A tryptophan on a short helix, with a tyrosine beside it, stands out from the binding site considered here. The target is a DUF2459 domain-containing protein from Catalinimonas, possibly a single domain of it, and its partner is a 64-residue minibinder. All structures and outcomes below are computed rather than measured, with binding judged from how the interface rates in each predicted complex.

Target sequence: MSANAQDQQIYVVSQGWHSGLVVPSSCIADSLWPEKHDYSEYEHIQIGWGDKDFYQNPGFSIWYGAKAVLWPTKSALQVLGLHQLSNLQYYANETVLLQASQAQYTSLCKFLLTQFQQNDSARFIPLKEGLYQNSHFFLGEQSYYFPKNSNVWTASALKHAGFDLTPIWYQSQRSLLKRMKKEGKLVYSKKE

Starting binder: MTDEQEAPLDWLSMLYAALKAAEKAYRRAKENGISPDADYILRRLIETLKKTIKKVIAAYDAEQ

Predicted starting complex, target first:
């Protein structure tokens, strides 16, 4: 068995109003990354999901909000490369360590793969640079549509990893992280 | 109360805040010469938020 403690460890993180998942980079096959955005070179990656236009342009706009509530829109995934897990204390408000069996981890990785749109060369489609150093946005496969928001998406991914929760209820990162602290351990918390 | 019961209440708080913001934006737009498209969009947003609040309240009350 190639699995070890690190292969079965995953993290859920909060960043401002959003949440995301941290997994080993091997969760995603190396060949899927575009040449100039090769995230297989990091030990871990953080993945978040949101509305394509709003997520890439974080300033609040009633019109982006209304659009996301009233009509399906395109989604985007932000991928953040992590050279060290301890760097999460600088990127995330809270970080919760979770344990998943190898089968649950495999299920999560398959789900994550389906969330990225692929081009004709079977590679992820890059958008603009991400909100953080070592981050980039990629075009999502699924539509973004109220009431499915970024946190509901993270909850859905955790359900694929075997956690027993009802994703639609977890509309805020606060409620999601509070729930997941009961399943795992808070390992980093940003002060202030 | 379980976290599954707390999450809907958190959602209601978010919905009421969004409704308040949308209603404020609508009033200000009306004062400043709202376009027909903007009027339609903001009214639909407010209506959708109100309907969602009712549904979440009903789901929460059914759990009690």
């Amino acid at each position: 068995m190639s699995a070890n403690a690190q292969d079965q460890q995953i993290y859920v993180v909060s960043q401002g109003w959003h949440s995301g998942l941290v997994v080993p980079s091997s969760c995603i096959a190396d060949s899927l990354w575009p040449e100039k955005h090769d995230y297989s070179e990091y030990e871990h990656i953080q993945i978040g999901w949101g509305d394509k236009d709003f997520y890439q342009n974080p300033g609040f706009s009633i019109w982006y909000g209304a659009k996301a509530v009233l009509w399906p829109t395109k989604s985007a995934l932000q991928v953040l490369g992590l050279h060290q897990l301890s760097n999460l204390q600088y990127y995330a408000n809270e970080t919760v360590l979770l344990q998943a069996s190898q089968a649950q981890y495999t299920s999560l990785c398959k789900f994550l793969l389906t969330q990225f749109q692929q081009n004709d060369s079977a590679r992820f489609i890059p958008l603009k640079e991400g909100l953080y150093q070592n981050s980039h946005f990629f075009l999502g496969e699924q539509s973004y549509y109220f009431p499915k928001n970024s946190n509901v998406w993270t909850a859905s991914a955790l359900k694929h990893a075997g956690f027993d929760l009802t994703p639609i209820w977890y509309q805020s990162q606060r409620s999601l992280l509070k729930r997941m602290k009961k399943e795992g351990k808070l390992v980093y918390s940003k002060k202030e | 109360m379980t976290d599954e019961q707390e999450a809907p209440l958190d959602w209601l708080s978010m919905l009421y805040a969004a409704l308040k913001a949308a209603e404020k934006a609508y009033r200000r737009a009306k004062e400043n010469g709202i376009s027909p498209d903007a009027d339609y969009i903001l009214r639909r947003l407010i209506e959708t938020l109100k309907k969602t609040i009712k549904k979440v309240i009903a789901a929460y009350d059914a759990e009690q």

That tryptophan is the target's W169. The binder's first helix lies along it, Y170 and the Q171–S172 loop, near the basic R174, K178, R179 and K182. The second helix covers a hydrophobic patch formed by the target's I62, W63, A66, V69 and L70, and both helices reach its F146. Mutations are always in the binder. Each candidate is compared with the template, the best design up to that point.

The first candidate combines A38→V and L45→R in helix 2, where A38 rests on the target's W63 and L45 on I62, A66 and V69. Predicted affinity decreases sharply, and the model finds no reliable binding mode. Pushing a charge into a hydrophobic patch is a likely cause, although the valine may contribute.

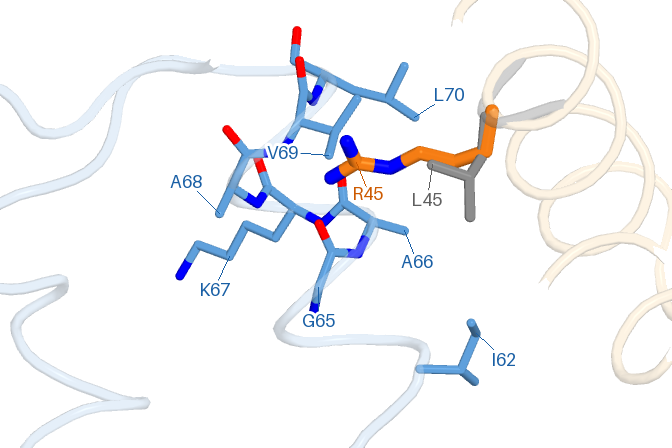
L45→R overlaid on the template's pose near I62, A66, V69 and L70, with the old side chain gray, the new one orange and target residues blue. The close-ups each come from a single predicted structure, whose polar contacts are dashed; only those that persist from model to model count as bonds in the text.

In helix 1, M14→Q and L15→A replace a methionine lying against the target's Q171 and S172 and a leucine touching F146. This candidate scores far below the template and cannot be placed with confidence. Both mutations remove nonpolar surface, so either could loosen the packing.

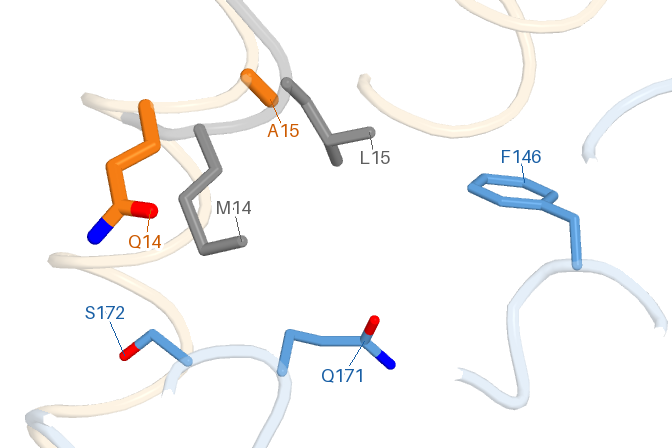
M14→Q and L15→A overlaid on the template's pose, with the target's F146, Q171 and S172.

R44→M alters a helix 2 arginine that leans on the target's L70. The ranking is essentially unchanged, and R44 is retained. Methionine makes the same contact, which suggests that the side chain's hydrocarbon portion matters more here than its charge.

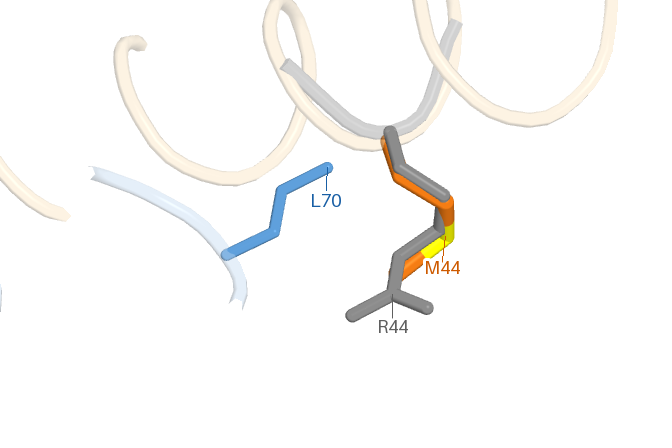
R44→M beside the target's L70.

M14→L changes only the residue facing the target's Q171 and S172. By the model, the candidate is much less likely to bind, and its position is uncertain. Leucine is also hydrophobic but shorter and branched, so this loop may need methionine's slender, flexible shape.

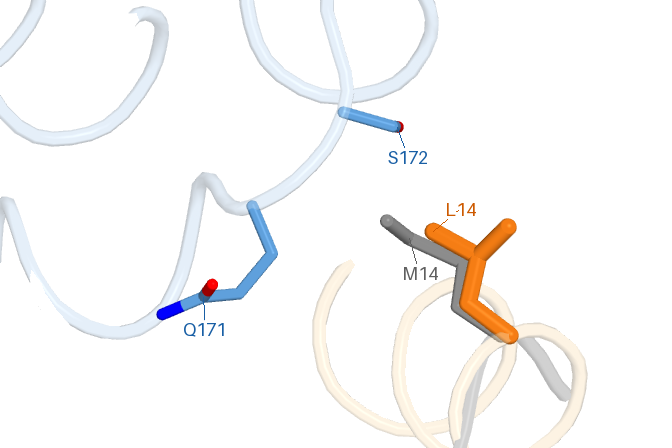
M14→L overlaid on the template's pose, with the target's Q171 and S172.

D10→Y and T52→F put aromatic rings in place of an aspartate paired with the target's R174 and a threonine touching F146. The candidate ranks far lower, with no dependable complex. Tyrosine cannot form the salt bridge, and either ring might crowd the interface.

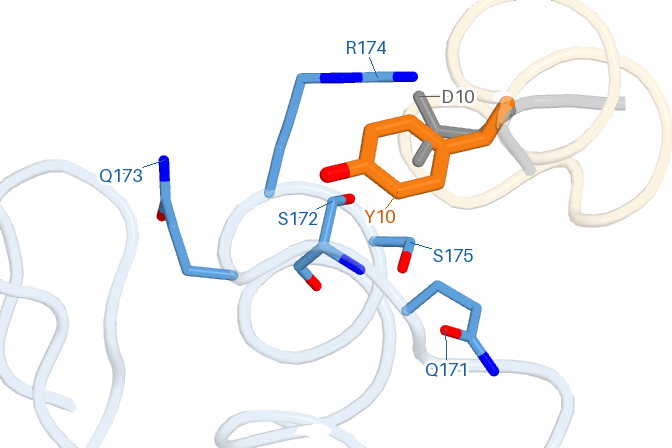
D10→Y overlaid on the template's pose, with the target's Q171 through S175.

L15→M and L42→I exchange leucines that meet the target's F146 and W63, respectively. Predicted affinity decreases steeply, and the binder's placement becomes unreliable. Both residues remain hydrophobic, pointing to a problem of shape at one position or both.

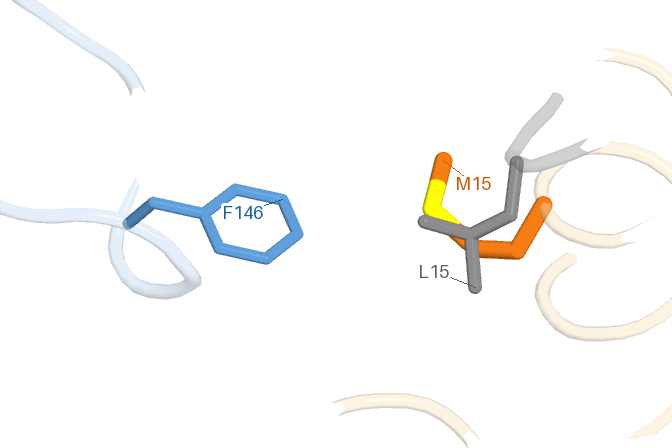
L15→M beside the target's F146.

A38→E lengthens the small helix 2 residue that sits against the target's W63. The candidate scores above the template and replaces it. E38 still touches W63, while the binder's L45 loses contact with I62. Glutamate may lay its methylene groups on the ring and leave its charge in water, though the contacts alone do not explain the gain.

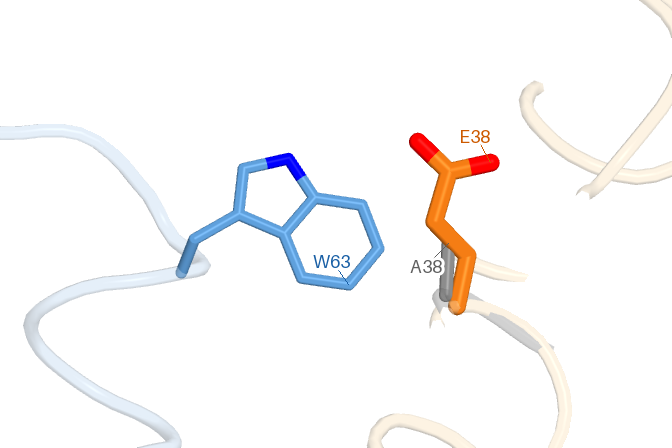
A38→E beside the target's W63.

In this new template, D10 hydrogen-bonds to the target's S172 as well as pairing with R174. The next candidate carries D10→L. It ranks far lower and has no trustworthy pose. Leucine is similar in size but can make neither interaction, so polarity appears important here.

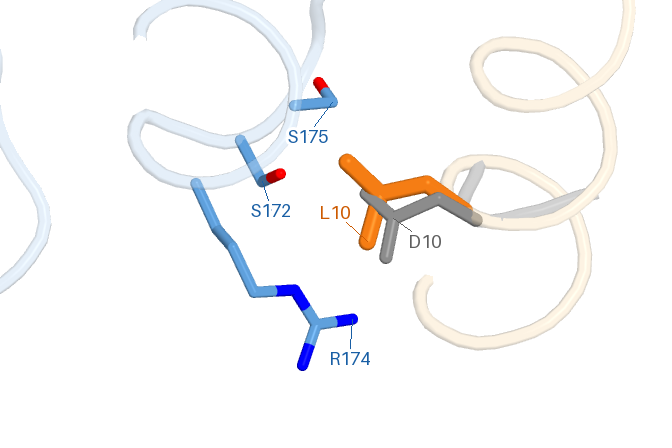
D10→L overlaid on the template's pose, with the target's S172, R174 and S175.

E4→Y and V56→T change a glutamate that packs against and hydrogen-bonds to the target's Y170, and a valine that grazes W169. Predicted affinity decreases. Y4 finds no stable contact, and T56 remains at the edge of W169. The binder's W11 trades I168 for F146, which L15 leaves. The lost hydrogen bond could be responsible, as could the more polar threonine.

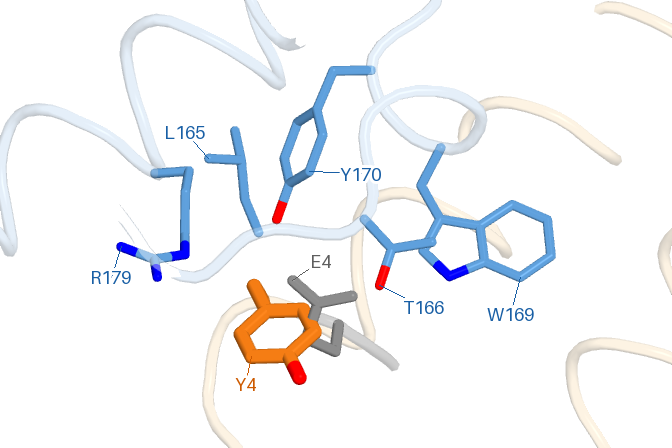
E4→Y with the target's T166, W169 and Y170.

L42→I is now tested alone, at the leucine resting on the target's W63. It scores below the template. Isoleucine keeps the contact, so the cost may lie in its branching close to the backbone, which changes the fit and suits a helix less well.

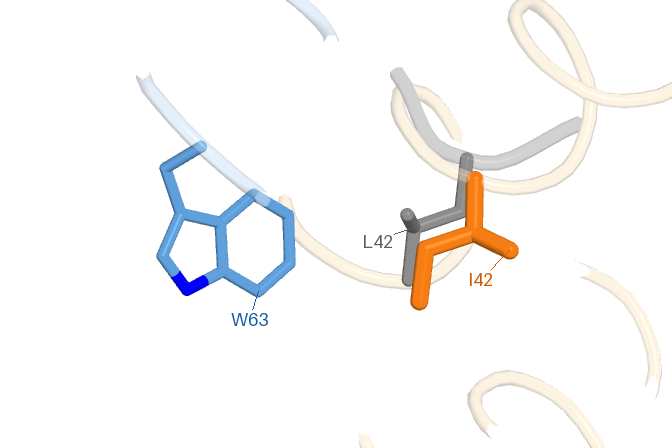
L42→I beside the target's W63.

L45→I and A59→T alter the helix 2 residues over the target's A66 and V69 and over W169, respectively. The model finds this candidate less likely to bind. I45 touches A66 and L70, T59 stays on W169, and the binder's E4 gains hydrogen bonds to T166. However, E38 and L42 come off W63, and L15 off F146, suggesting that the helices sit less snugly.

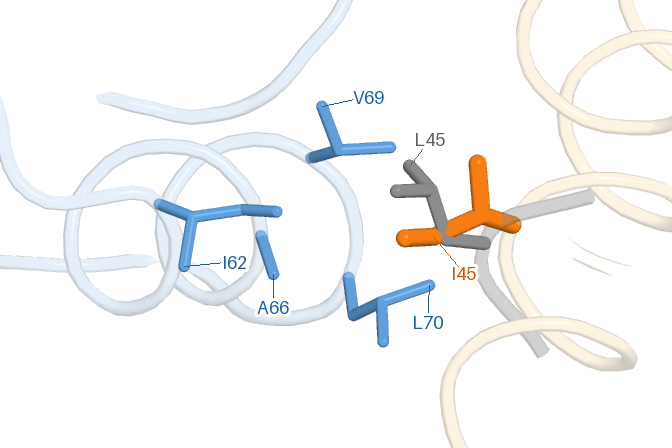
L45→I with the target's I62, A66, V69 and L70.

E4→D shortens the acid bonded to the target's Y170, and is paired with A21→R at a helix 1 position without steady target contact. Predicted affinity increases, and both mutations enter the template. D4 makes a backbone hydrogen bond with Y170 and a salt bridge with K178. The binder's D3 moves from R179 and K182 to L165 and T166, and its T2 gains a backbone hydrogen bond with R179. This rearrangement may explain the gain, but R21, though it has no steady contact either, could act indirectly.

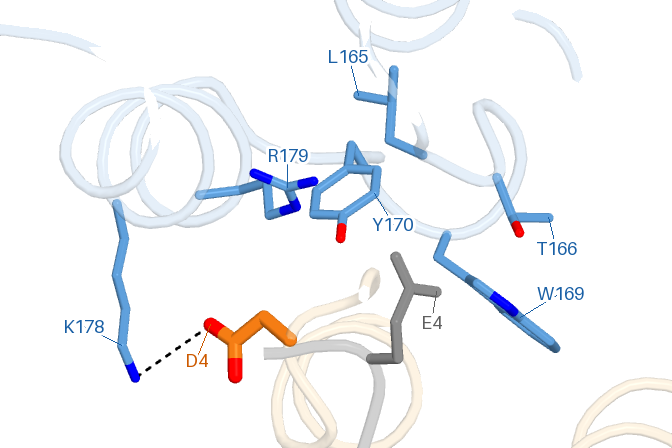
E4→D with the target's T166, Y170, K178 and R179.

K20→R and A25→T affect a lysine with no lasting target contact and an alanine touching the target's I62. The candidate scores about level with the template, which is kept. R20 stays clear and T25 still meets I62, consistent with a tolerant edge of the interface.

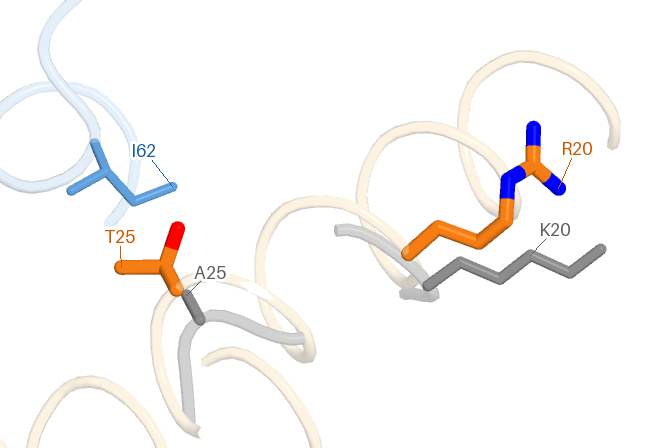
K20→R and A25→T, with the target's I62.

D10→S and I41→V shrink an aspartate that in this template only brushes the target's S172 and S175, and an isoleucine lying on W63. The candidate is predicted to be far less likely to bind, and no convincing complex emerges. Removing the acid may hurt, as in the other mutations at position 10, but valine also offers W63 less surface.

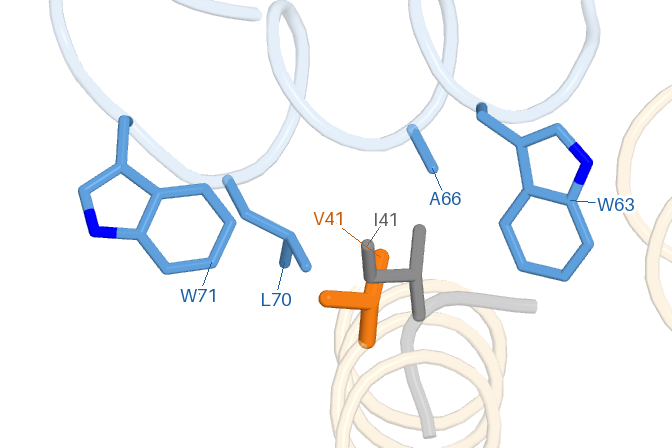
I41→V with the target's W63, A66, L70 and W71.

V56→T is next made by itself, at the valine skirting the target's W169. It ranks far lower. T56 remains marginal, while the binder's T2 loses its bond to R179 and D3 leaves L165 and T166 for K182. Swapping a methyl for a hydroxyl may disturb the nonpolar surroundings of W169, though so slight a contact hardly explains so large a drop.

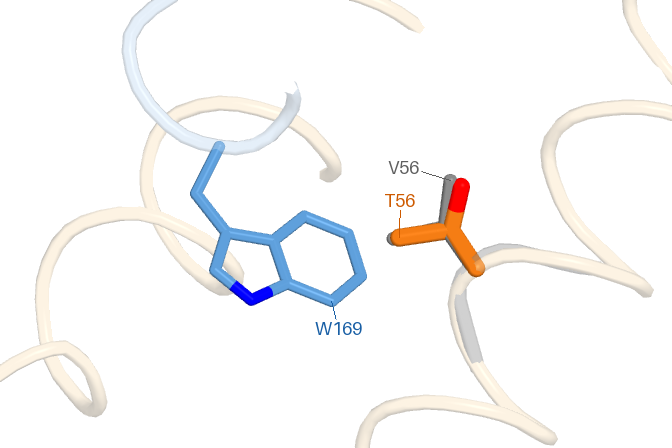
V56→T near the target's W169.

D3→M and P8→M replace an aspartate hydrogen-bonded to the target's T166 and Y170 and a proline resting on W169. The candidate ranks higher and becomes the template. M3 lies along K178, R179 and K182, presumably against their hydrocarbon stems, and M8 stays on W169. The binder's D4 gives up K178 to touch W169 and hydrogen-bond with T166 and Y170, while T2 loses its bond to R179. Added nonpolar packing may help, as may a more regular helix without proline; the two mutations cannot be separated.

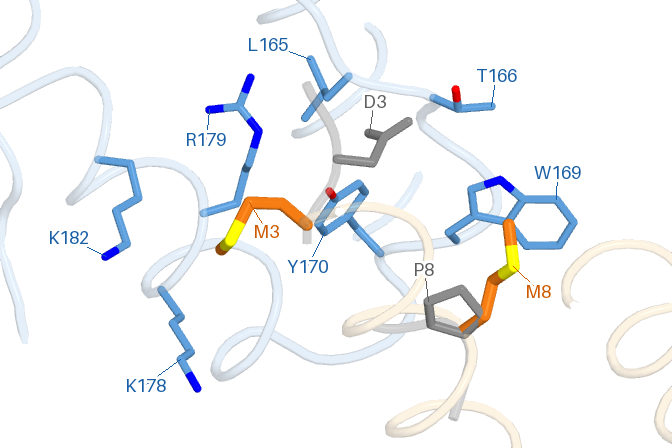
D3→M and P8→M with the target's W169, Y170, K178, R179 and K182.

D4→S and A59→G trim that hydrogen-bonding aspartate and the alanine against the target's W169. Predicted affinity decreases. S4 only skims W169 and Y170, G59 makes no steady contact, and the binder's D10 loses its hydrogen bond to S172. Each mutation probably removes some support around the tryptophan.

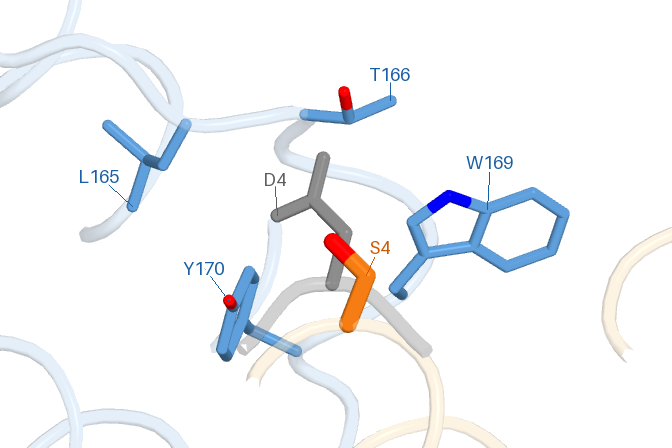
D4→S with the target's L165, T166, W169 and Y170.

The best design overall therefore carries D3→M, E4→D, P8→M, A21→R and A38→E. It ranks far above the starting binder, and its interface is predicted with confidence.

Final binder: MTMDQEAMLDWLSMLYAALKRAEKAYRRAKENGISPDEDYILRRLIETLKKTIKKVIAAYDAEQ

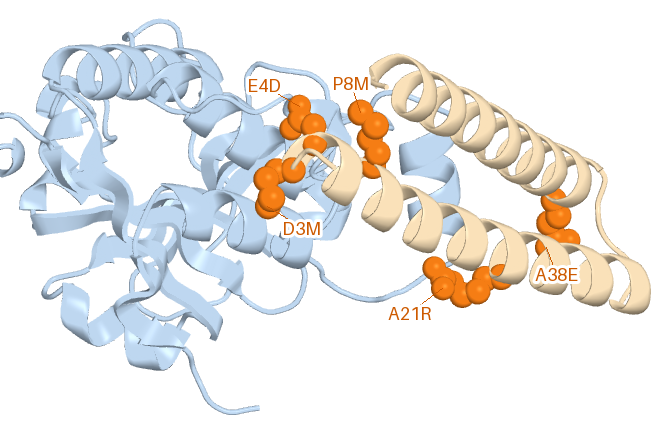
The final complex, with the target pale blue, the binder pale orange and side chains that differ from the start shown as orange spheres.

The predictions favor a binder that surrounds the target's W169 with nonpolar groups, here A7, M8, W11, V56 and A59. Along helix 1, they favor aspartate at position 4 for the target's T166 and Y170, aspartate at 10 for S172 and R174, and methionine at 14 for the Q171–S172 loop. Methionine at 3 suits the stems of the target's basic residues, while the binder's E6 pairs with K178.

On helix 2, the preferred arrangement places E38, I41 and L42 on the target's W63, L45 on A66 and V69, and T48 and T52 by F146. Positions 20, 25 and 44 accept the substitutions tried. The clearest mutations to avoid, each unfavorable alone in the model, are leucine at 10 or 14, isoleucine at 42 and threonine at 56. Charge at 45, a ring at 52 and smaller residues at 4, 15, 41 or 59 are also suspect, though tested only in pairs. Across this site, the model favors the right side-chain shape as well as the right polarity.